The target is a DUF3284 domain-containing protein from Bacillota.

Target sequence: MKLTRILKINEKEFYDFLENDLLSNIYQSSGKELSVEDIKKGLRYSKYDNNAHTRIDITILEYKRGEFYKAQIKSLMDTITISYETEVVDEGLRIIFNQNIESFEKEKHNKIMRMFSEAVYYGRMTDTLYDIEKKITNLREGIVEPVKPKPLEHQQLTNLFSKKSDRV

Starting minibinder: PYYFYELYSGSPEQQRRLRIVIERFFELYNAVEAGEKDVDGLLSEFKEAIMKLGNKEQKARLLPVYKALEKAAQ

This is the structural model for those sequences.
Amino acid sequence: MKLTRILKINEKEFYDFLENDLLSNIYQSSGKELSVEDIKKGLRYSKYDNNAHTRIDITILEYKRGEFYKAQIKSLMDTITISYETEVVDEGLRIIFNQNIESFEKEKHNKIMRMFSEAVYYGRMTDTLYDIEKKITNLREGIVEPVKPKPLEHQQLTNLFSKKSDRV
Amino acid sequence: PYYFYELYSGSPEQQRRLRIVIERFFELYNAVEAGEKDVDGLLSEFKEAIMKLGNKEQKARLLPVYKALEKAAQ
């Protein structure tokens, strides 16, 4: 499935967001503090998906900052391949979002079920792109006084892993 | 179905509204498949759930699904 949209963002903002989101997810799931230089073909990490109640493996298949990102998300139940291809245009950043869902390709349901499944996935892809645009716009305009957590005791690593730790 | 994973999806509110649409779809779809004769309430609930979505493109893709189920129920 392929969706093309022009977002009111620039190339640097999109790739900074993508990289920071990826590094944050890896830190949250594994405790590893990677850097942008580690984001390349073959980078792999695992996380627990609360909605599917299973672990997923994410593998970077291709990455070139400013051009293209491709990743595989693999579980016991399904394999999903996503990609973003970007181009700077006068109106903003053109993003070609591709998503291939292996179980969807193997779908043997009748026509009504297939129409419904396609409508669900295209809607989520659209919502994902505009949610990214909104988050980037908020970051650009969000002048929030940075209240850093106090340096805390060594046990604070547990709180960082829990995603419940930021109370400031 | 596996295509409902939360990874790389929209905001929590958008996801919540879509889950309601999915629930109403399966309630209606299963009733029609079972040959139930009085599904007017389920049809209305599914259409209302679709109309509450903020995504125009998704509504436009879901309304034909509603029409197909309405026809199949006749």
């Amino acid at each position: 499935m392929k969706l093309t949209r022009i977002l009111k963002i620039n190339e640097k903002e999109f790739y900074d967001f993508l990289e920071n989101d990826l590094l944050s997810n890896i830190y949250q799931s594994s405790g590893k503090e990677l850097s942008v230089e580690d984001i390349k073909k073959g980078l792999r990490y695992s996380k627990y998906d609360n909605n599917a109640h299973t672990r997923i493996d994410i593998t970077i298949l291709e990455y070139k900052r400013g051009e293209f990102y491709k990743a595989q998300i693999k579980s016991l139940m399904d394999t999903i391949t996503i990609s973003y291809e970007t181009e700077v245009v006068d109106e903003g950043l053109r993003i070609i979002f591709n998503q291939n869902i292996e179980s969807f390709e193997k779908e043997k349901h009748n026509k009504i079920m297939r129409m419904f499944s396609e409508a669900v996935y295209y809607g989520r892809m659209t919502d994902t792109l505009y949610d990214i645009e909104k988050k980037i716009t908020n970051l650009r305009e969000g002048i929030v006084e940075p209240v850093k957590p106090k340096p805390l005791e060594h046990q604070q690593l547990t709180n960082l892993f829990s995603k419940k730790s930021d109370r400031v | 179905p596996y295509y409902f994973y939360e990874l790389y999806s929209g905001s929590p509110e958008q996801q919540r509204r879509l889950r309601i649409v999915i629930e109403r779809f399966f309630e209606l779809y299963n009733a029609v498949e079972a040959g139930e004769k009085d599904v007017d309430g389920l049809l209305s609930e599914f259409k209302e759930a679709i109309m509450k979505l903020g995504n125009k493109e998704q509504k436009a893709r879901l309304l034909p699904v509603y029409k197909a189920l309405e026809k199949a129920a006749q």

All structures and binding effects described here are computed, not measured.

What does p.Tyr8Ser/p.Phe25Pro/p.Gln58His do to the starting binder? Its loop residue Tyr8 makes a backbone hydrogen bond to target Thr128, and Phe25 in helix 1 rests against target Ile112, Met113 and Phe116. Gln58 in helix 3 contacts target Val120 and Gly123.

Result: Predicted affinity decreases sharply, and no reliable binding arrangement emerges. Proline probably disrupts helix 1 while removing an aromatic contact, though the three effects cannot be separated.

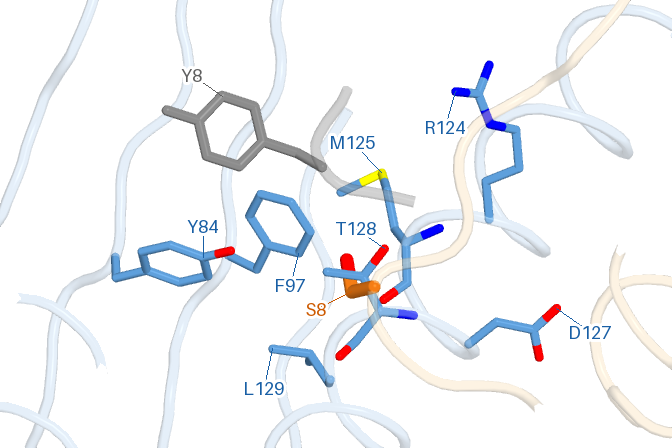
p.Tyr8Ser overlaid on the earlier pose, with the old side chain gray, the new orange, and target residues including Thr128 blue. Throughout, dashed lines are the polar contacts of just the one model drawn; a bond that most other predictions lack is treated as absent in the text.

How does p.Gln14Asp/p.Leu18Ile/p.Asn55His fare? In binder helix 1, Gln14 grazes target Asp127, and Leu18 meets target Val120 and Arg124. Binder loop residue Asn55 hydrogen-bonds to the target's Asp127 and Gly123 backbone.

Result: Predicted affinity is about the same. Ile18 and His55 make only marginal contact, and Asp14 approaches the like-charged target Asp127. The contacts do not explain this tolerance.

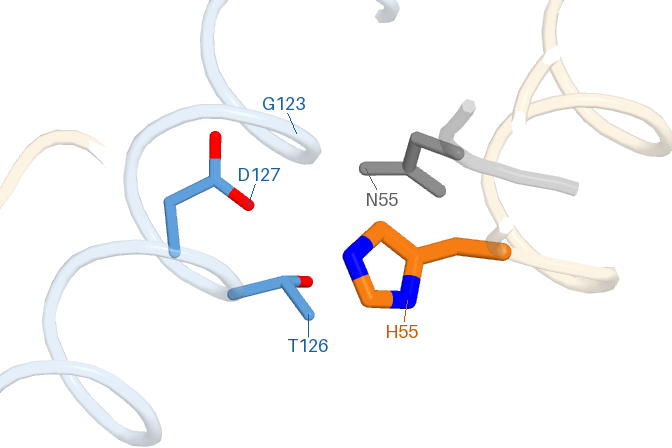
p.Asn55His beside target Gly123, Thr126 and Asp127.

What follows from p.Tyr3Leu? Tyr3, in the binder's N-terminal loop, hydrogen-bonds to target Ser117 and Tyr121 and lies against the latter.

Result: The mutation is predicted to be harmless. Leu3 finds no lasting partner, suggesting that tyrosine contributes little in this pose.

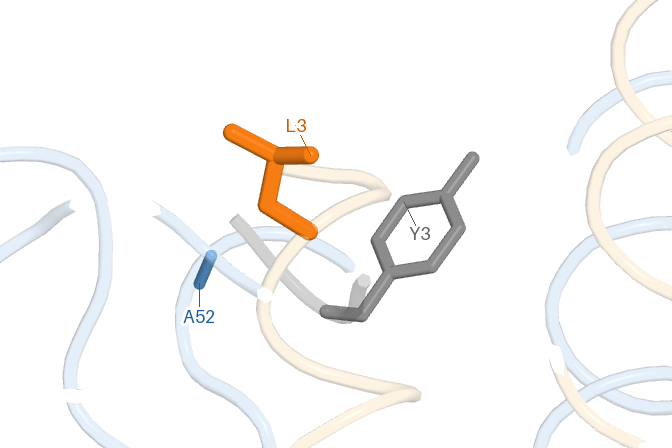
p.Tyr3Leu near target Ala52, with the old binder overlaid on the new pose.

What about p.Gln14His, where the binder's helix 1 glutamine only brushes target Asp127?

Result: Predicted affinity hardly moves. His14 hydrogen-bonds to Asp127, but the binder shifts and its Tyr3 loses packing against target Tyr121, perhaps offsetting the new bond.

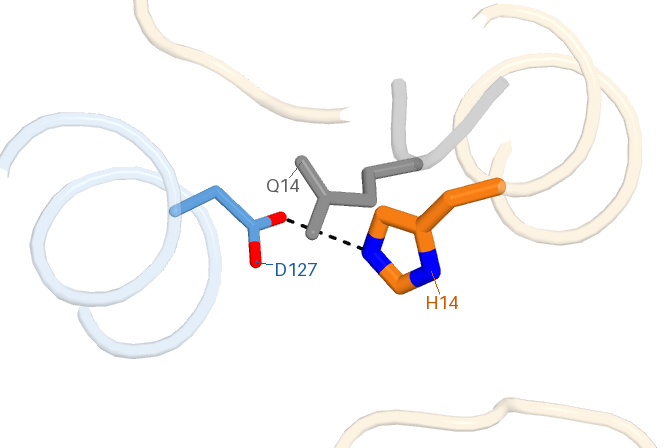
p.Gln14His beside target Asp127.

How does p.Gln58Met compare with the starting design? In binder helix 3, Gln58 hydrogen-bonds to the target's Val120 backbone and sits against its Gly123.

Result: Predicted affinity is far higher, making this the best design so far. Met58 covers both residues, and the binder settles so that its Asn55 packs against Gly123, while Asn55 and Glu57 gain contacts with target Thr126. A flexible, nonpolar chain probably suits the shallow surface that glycine leaves on the target helix.

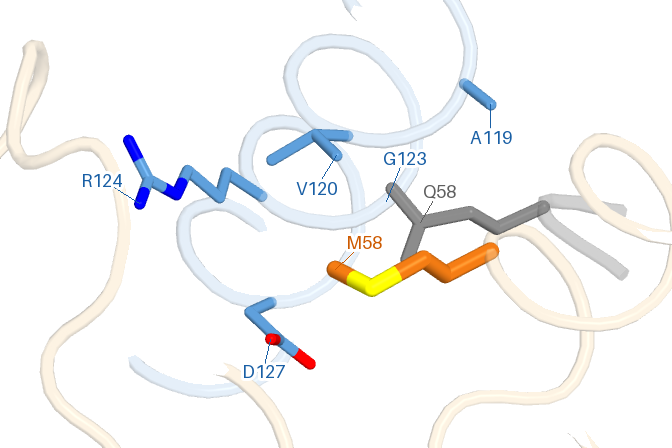
p.Gln58Met with target Val120, Gly123 and their neighbors.

With Met58 carried forward, what does p.Phe4Trp/p.Leu7Phe/p.Leu62Arg do? Binder loop residues Phe4 and Leu7 currently lack stable contacts, while Leu62 in helix 3 touches target Phe116 and Ala119.

Result: The variant badly underperforms in silico and cannot be placed confidently on the target. Arginine's charge may be costly against a nonpolar patch, but the bulkier loop residues could also contribute.

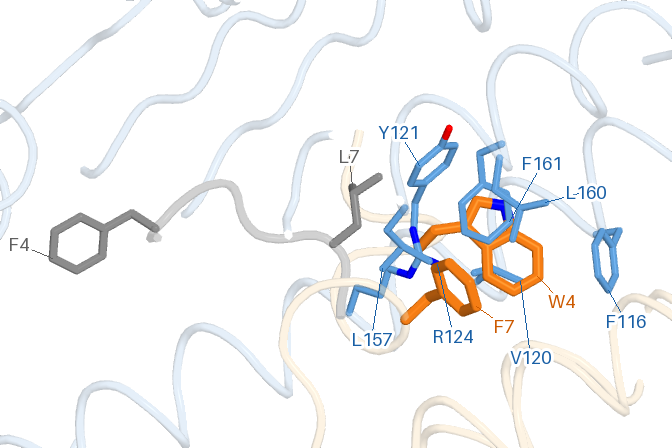
p.Phe4Trp/p.Leu7Phe overlaid on the earlier pose, near target Val120, Tyr121 and Arg124.

What is the effect of p.Phe25Trp/p.Asn55Leu/p.Leu69Ile? Binder Phe25 lies on target Ile112, Met113 and Phe116, and binder Asn55 hydrogen-bonds to target Gly123, Thr126 and Asp127. Leu69 in binder helix 3 also touches Ile112.

Result: Predicted affinity is much lower, with no dependable pose. Crowding by tryptophan and the loss of asparagine's polar side chain are both plausible causes.

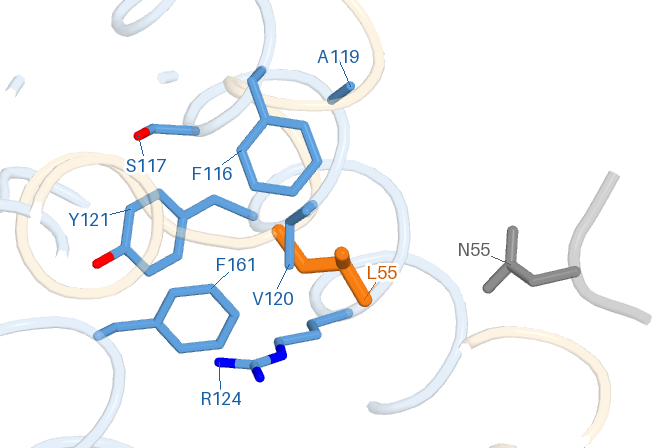
p.Asn55Leu overlaid on the earlier pose, with target Phe116, Val120 and Arg124.

Where does p.Gln15Trp/p.Phe46Pro/p.Met58Leu leave the binder? Its helix 1 Gln15 skims target Leu152, its helix 2 Phe46 meets target Phe116, and its Met58 covers target Val120 and Gly123.

Result: It comes out far behind in the prediction. Trp15 packs against Leu152, but Pro46 has no steady partner and Leu58 keeps only Gly123. A distorted helix 2, shorter reach at position 58, or both may be responsible.

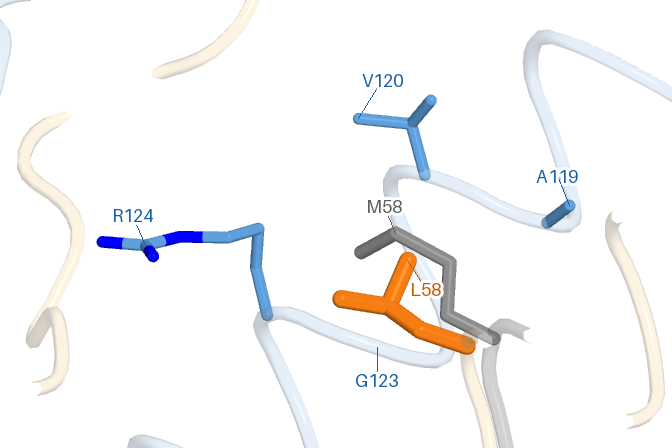
p.Met58Leu beside target Val120 and Gly123.

What happens with p.Gly10Asn/p.Val21Phe/p.Glu33Asp? Binder loop residue Gly10 has no regular partner, while Val21 and Glu33 in helix 1 lightly touch target Phe116 and Asn110, respectively.

Result: The prediction is essentially a tie. Asn10 reaches target Asn159 and Phe21 lies against Phe116, whereas Asp33 loses contact. The added packing apparently offers little net benefit.

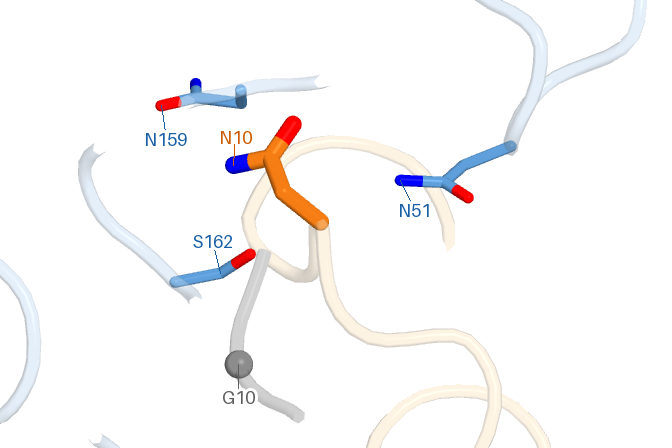
p.Gly10Asn near target Asn159, with the old binder overlaid on the new pose.

Does p.Phe46Leu matter? This ring in binder helix 2 rests against target Phe116.

Result: Predicted affinity holds steady. Leu46 makes no persistent contact, while binder Phe4 picks up target Tyr121. The ring seems dispensable, so its removal alone is unlikely to explain the earlier decline with Pro46.

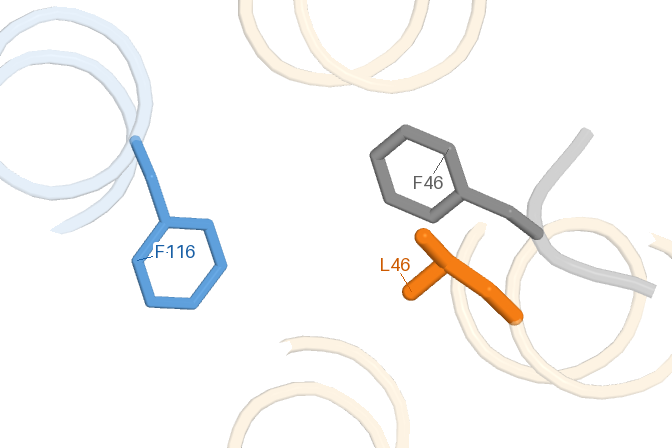
p.Phe46Leu with target Phe116.

How does the binder respond to p.Arg61Phe? Its helix 3 arginine lies along target Ala119 and Tyr122.

Result: Predicted affinity stays similar. Phe61 keeps both partners and adds target Gly123, against which binder Asn55 stops packing. This position probably supplies surface contact more than charge.

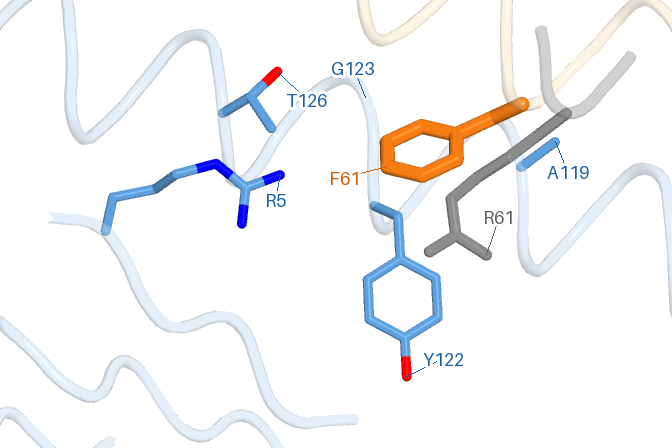
p.Arg61Phe among target Ala119, Tyr122 and Gly123.

What does p.Leu7Gln change, at a binder loop position with no settled target contact?

Result: It is predicted to be neutral. Gln7 hydrogen-bonds to target Asp21, and binder Tyr2, Tyr8 and Pro12 gain contacts. The cost of ordering a flexible loop may cancel these gains.

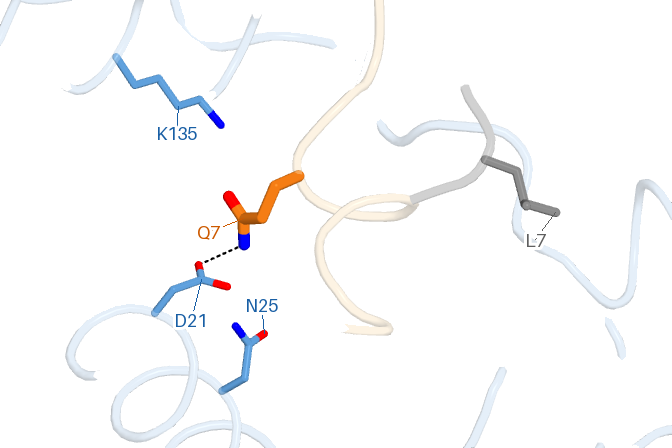
p.Leu7Gln near target Asp21, with the old binder overlaid on the new pose.

What comes of p.Ala68Met, which lengthens a binder helix 3 side chain touching target Ile112?

Result: The variant performs comparably in silico. Met68 retains Ile112 and adds target Lys111 and Met115, contacts that may be too peripheral to matter.

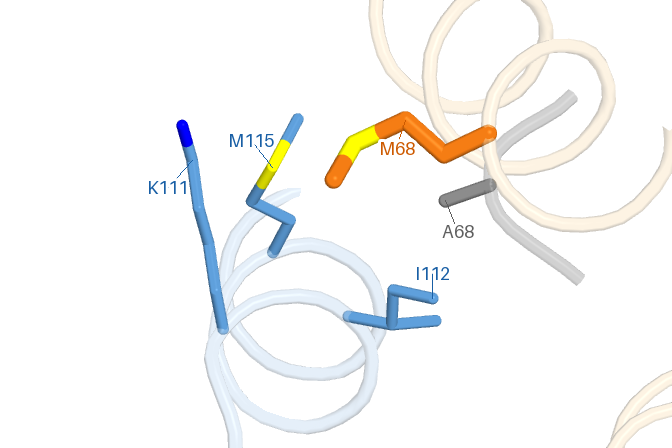
p.Ala68Met with target Lys111, Ile112 and Met115.

How does p.Met58Val perform? The binder's methionine spans target Val120 and Gly123.

Result: Predicted affinity decreases steeply. Val58 touches only Gly123, and binder Asn55 loses its hydrogen bond and packing there. Nonpolar character alone appears insufficient: short, branched valine probably lacks the reach, and it is also less suited to a helix.

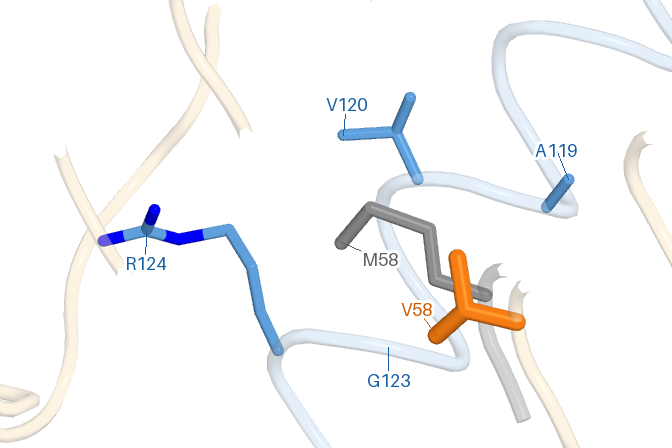
p.Met58Val next to target Val120 and Gly123.

And p.Leu62Ala, one turn along binder helix 3, where leucine contacts target Phe116 and Ala119?

Result: Predicted affinity is little changed. Ala62 just grazes Ala119, while binder Val21 moves against Phe116, possibly compensating. If Arg62 contributed to the earlier decline, charge or bulk is a likelier reason than the missing leucine.

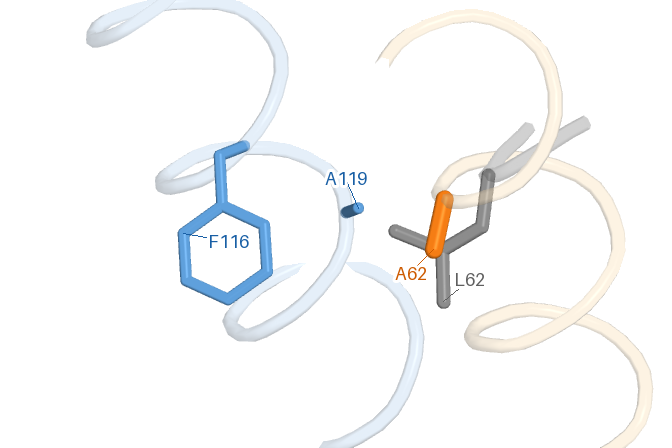
p.Leu62Ala facing target Phe116 and Ala119.

What does p.Gly10Met/p.Gln15Ser/p.Arg61Ile bring? In the binder, Gly10 lacks a stable partner, Gln15 brushes target Leu152, and Arg61 lies along target Ala119 and Tyr122.

Result: The combination is predicted to be very harmful. Met10 reaches target Arg124, Ser15 disengages, and Ile61 keeps arginine's partners. Binder Asn55 loses packing against target Gly123, but that also happens harmlessly with Phe61, so the contacts leave the decline unexplained.

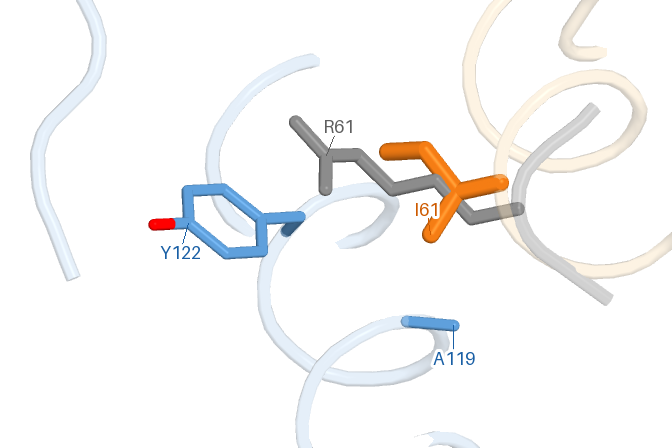
p.Arg61Ile beside target Ala119 and Tyr122.

How does p.Pro1Gly/p.Gly10Leu/p.Tyr29Phe compare with the best design so far, which carries only p.Gln58Met? Binder loop residues Pro1 and Gly10 have no lasting contacts. Tyr29 in helix 1 packs against target Asn110, Ile112 and Met113, and hydrogen-bonds to Asn110.

Result: Predicted affinity increases, and all three mutations are kept. The Gly1 backbone hydrogen-bonds to target Asp21, Leu10 rests on target Asp127 and Asp131, and Phe29 retains the packing without the hydrogen bond. Binder Tyr3 gains target Phe17, Tyr84 and Ile132. A better-seated N-terminal loop may explain the gain, but no single mutation can be credited.

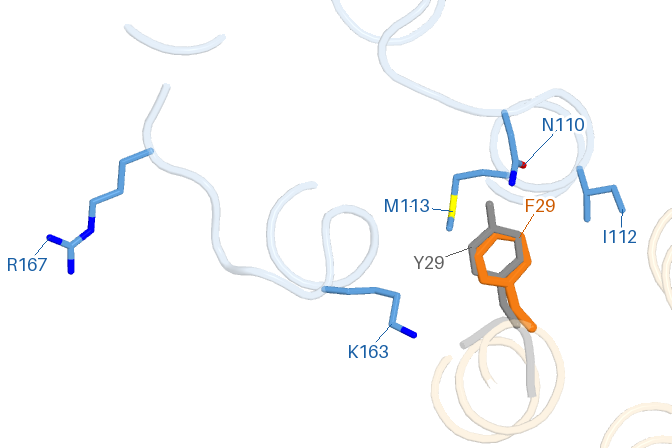
p.Tyr29Phe with target Asn110, Ile112 and Met113.

The best design overall is p.Pro1Gly/p.Gly10Leu/p.Tyr29Phe/p.Gln58Met, with a confidently modelled interface and far higher predicted affinity than the start.

Its sequence: GYYFYELYSLSPEQQRRLRIVIERFFELFNAVEAGEKDVDGLLSEFKEAIMKLGNKEMKARLLPVYKALEKAAQ

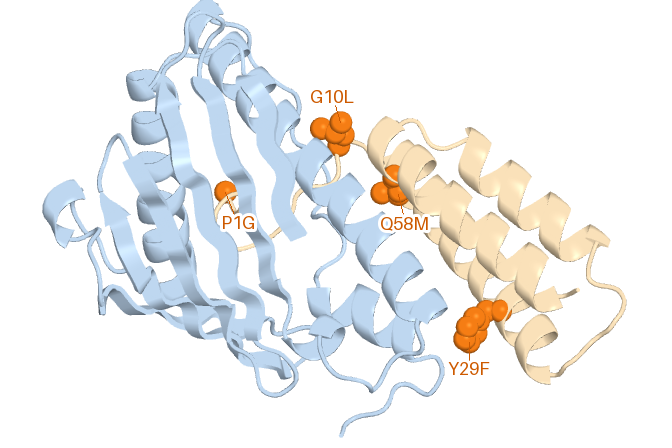
The final complex, with the target pale blue, the binder pale orange and the mutated side chains as orange spheres.

Against this target, the predictions favor a largely nonpolar binder face along the target helix that carries Ile112, Phe116, Val120 and Gly123. The clearest preference is for long, flexible methionine at binder position 58, which far outperforms glutamine and valine in silico. Beside it, binder Asn55 hydrogen-bonds to target Gly123, Thr126 and Asp127, and binder Glu57 forms a salt bridge with target Arg5. Aromatic binder residues 25 and 29 cover target Ile112 and Met113, while the binder's Tyr3, Phe4 and Leu7 settle among target residues including Phe17, Tyr84 and Phe97. These supporting roles rest on modelled contacts, not on isolated gains.

Binder positions 46, 61, 62 and 68 each tolerate the single mutation tried, and extra contacts alone do not ensure higher predicted affinity. The predictions argue against a short, branched residue at position 58. Less certainly, because the mutations come in groups, they also disfavor proline within the helices, charge at position 62, and a bulkier ring at 25 combined with a nonpolar residue at 55.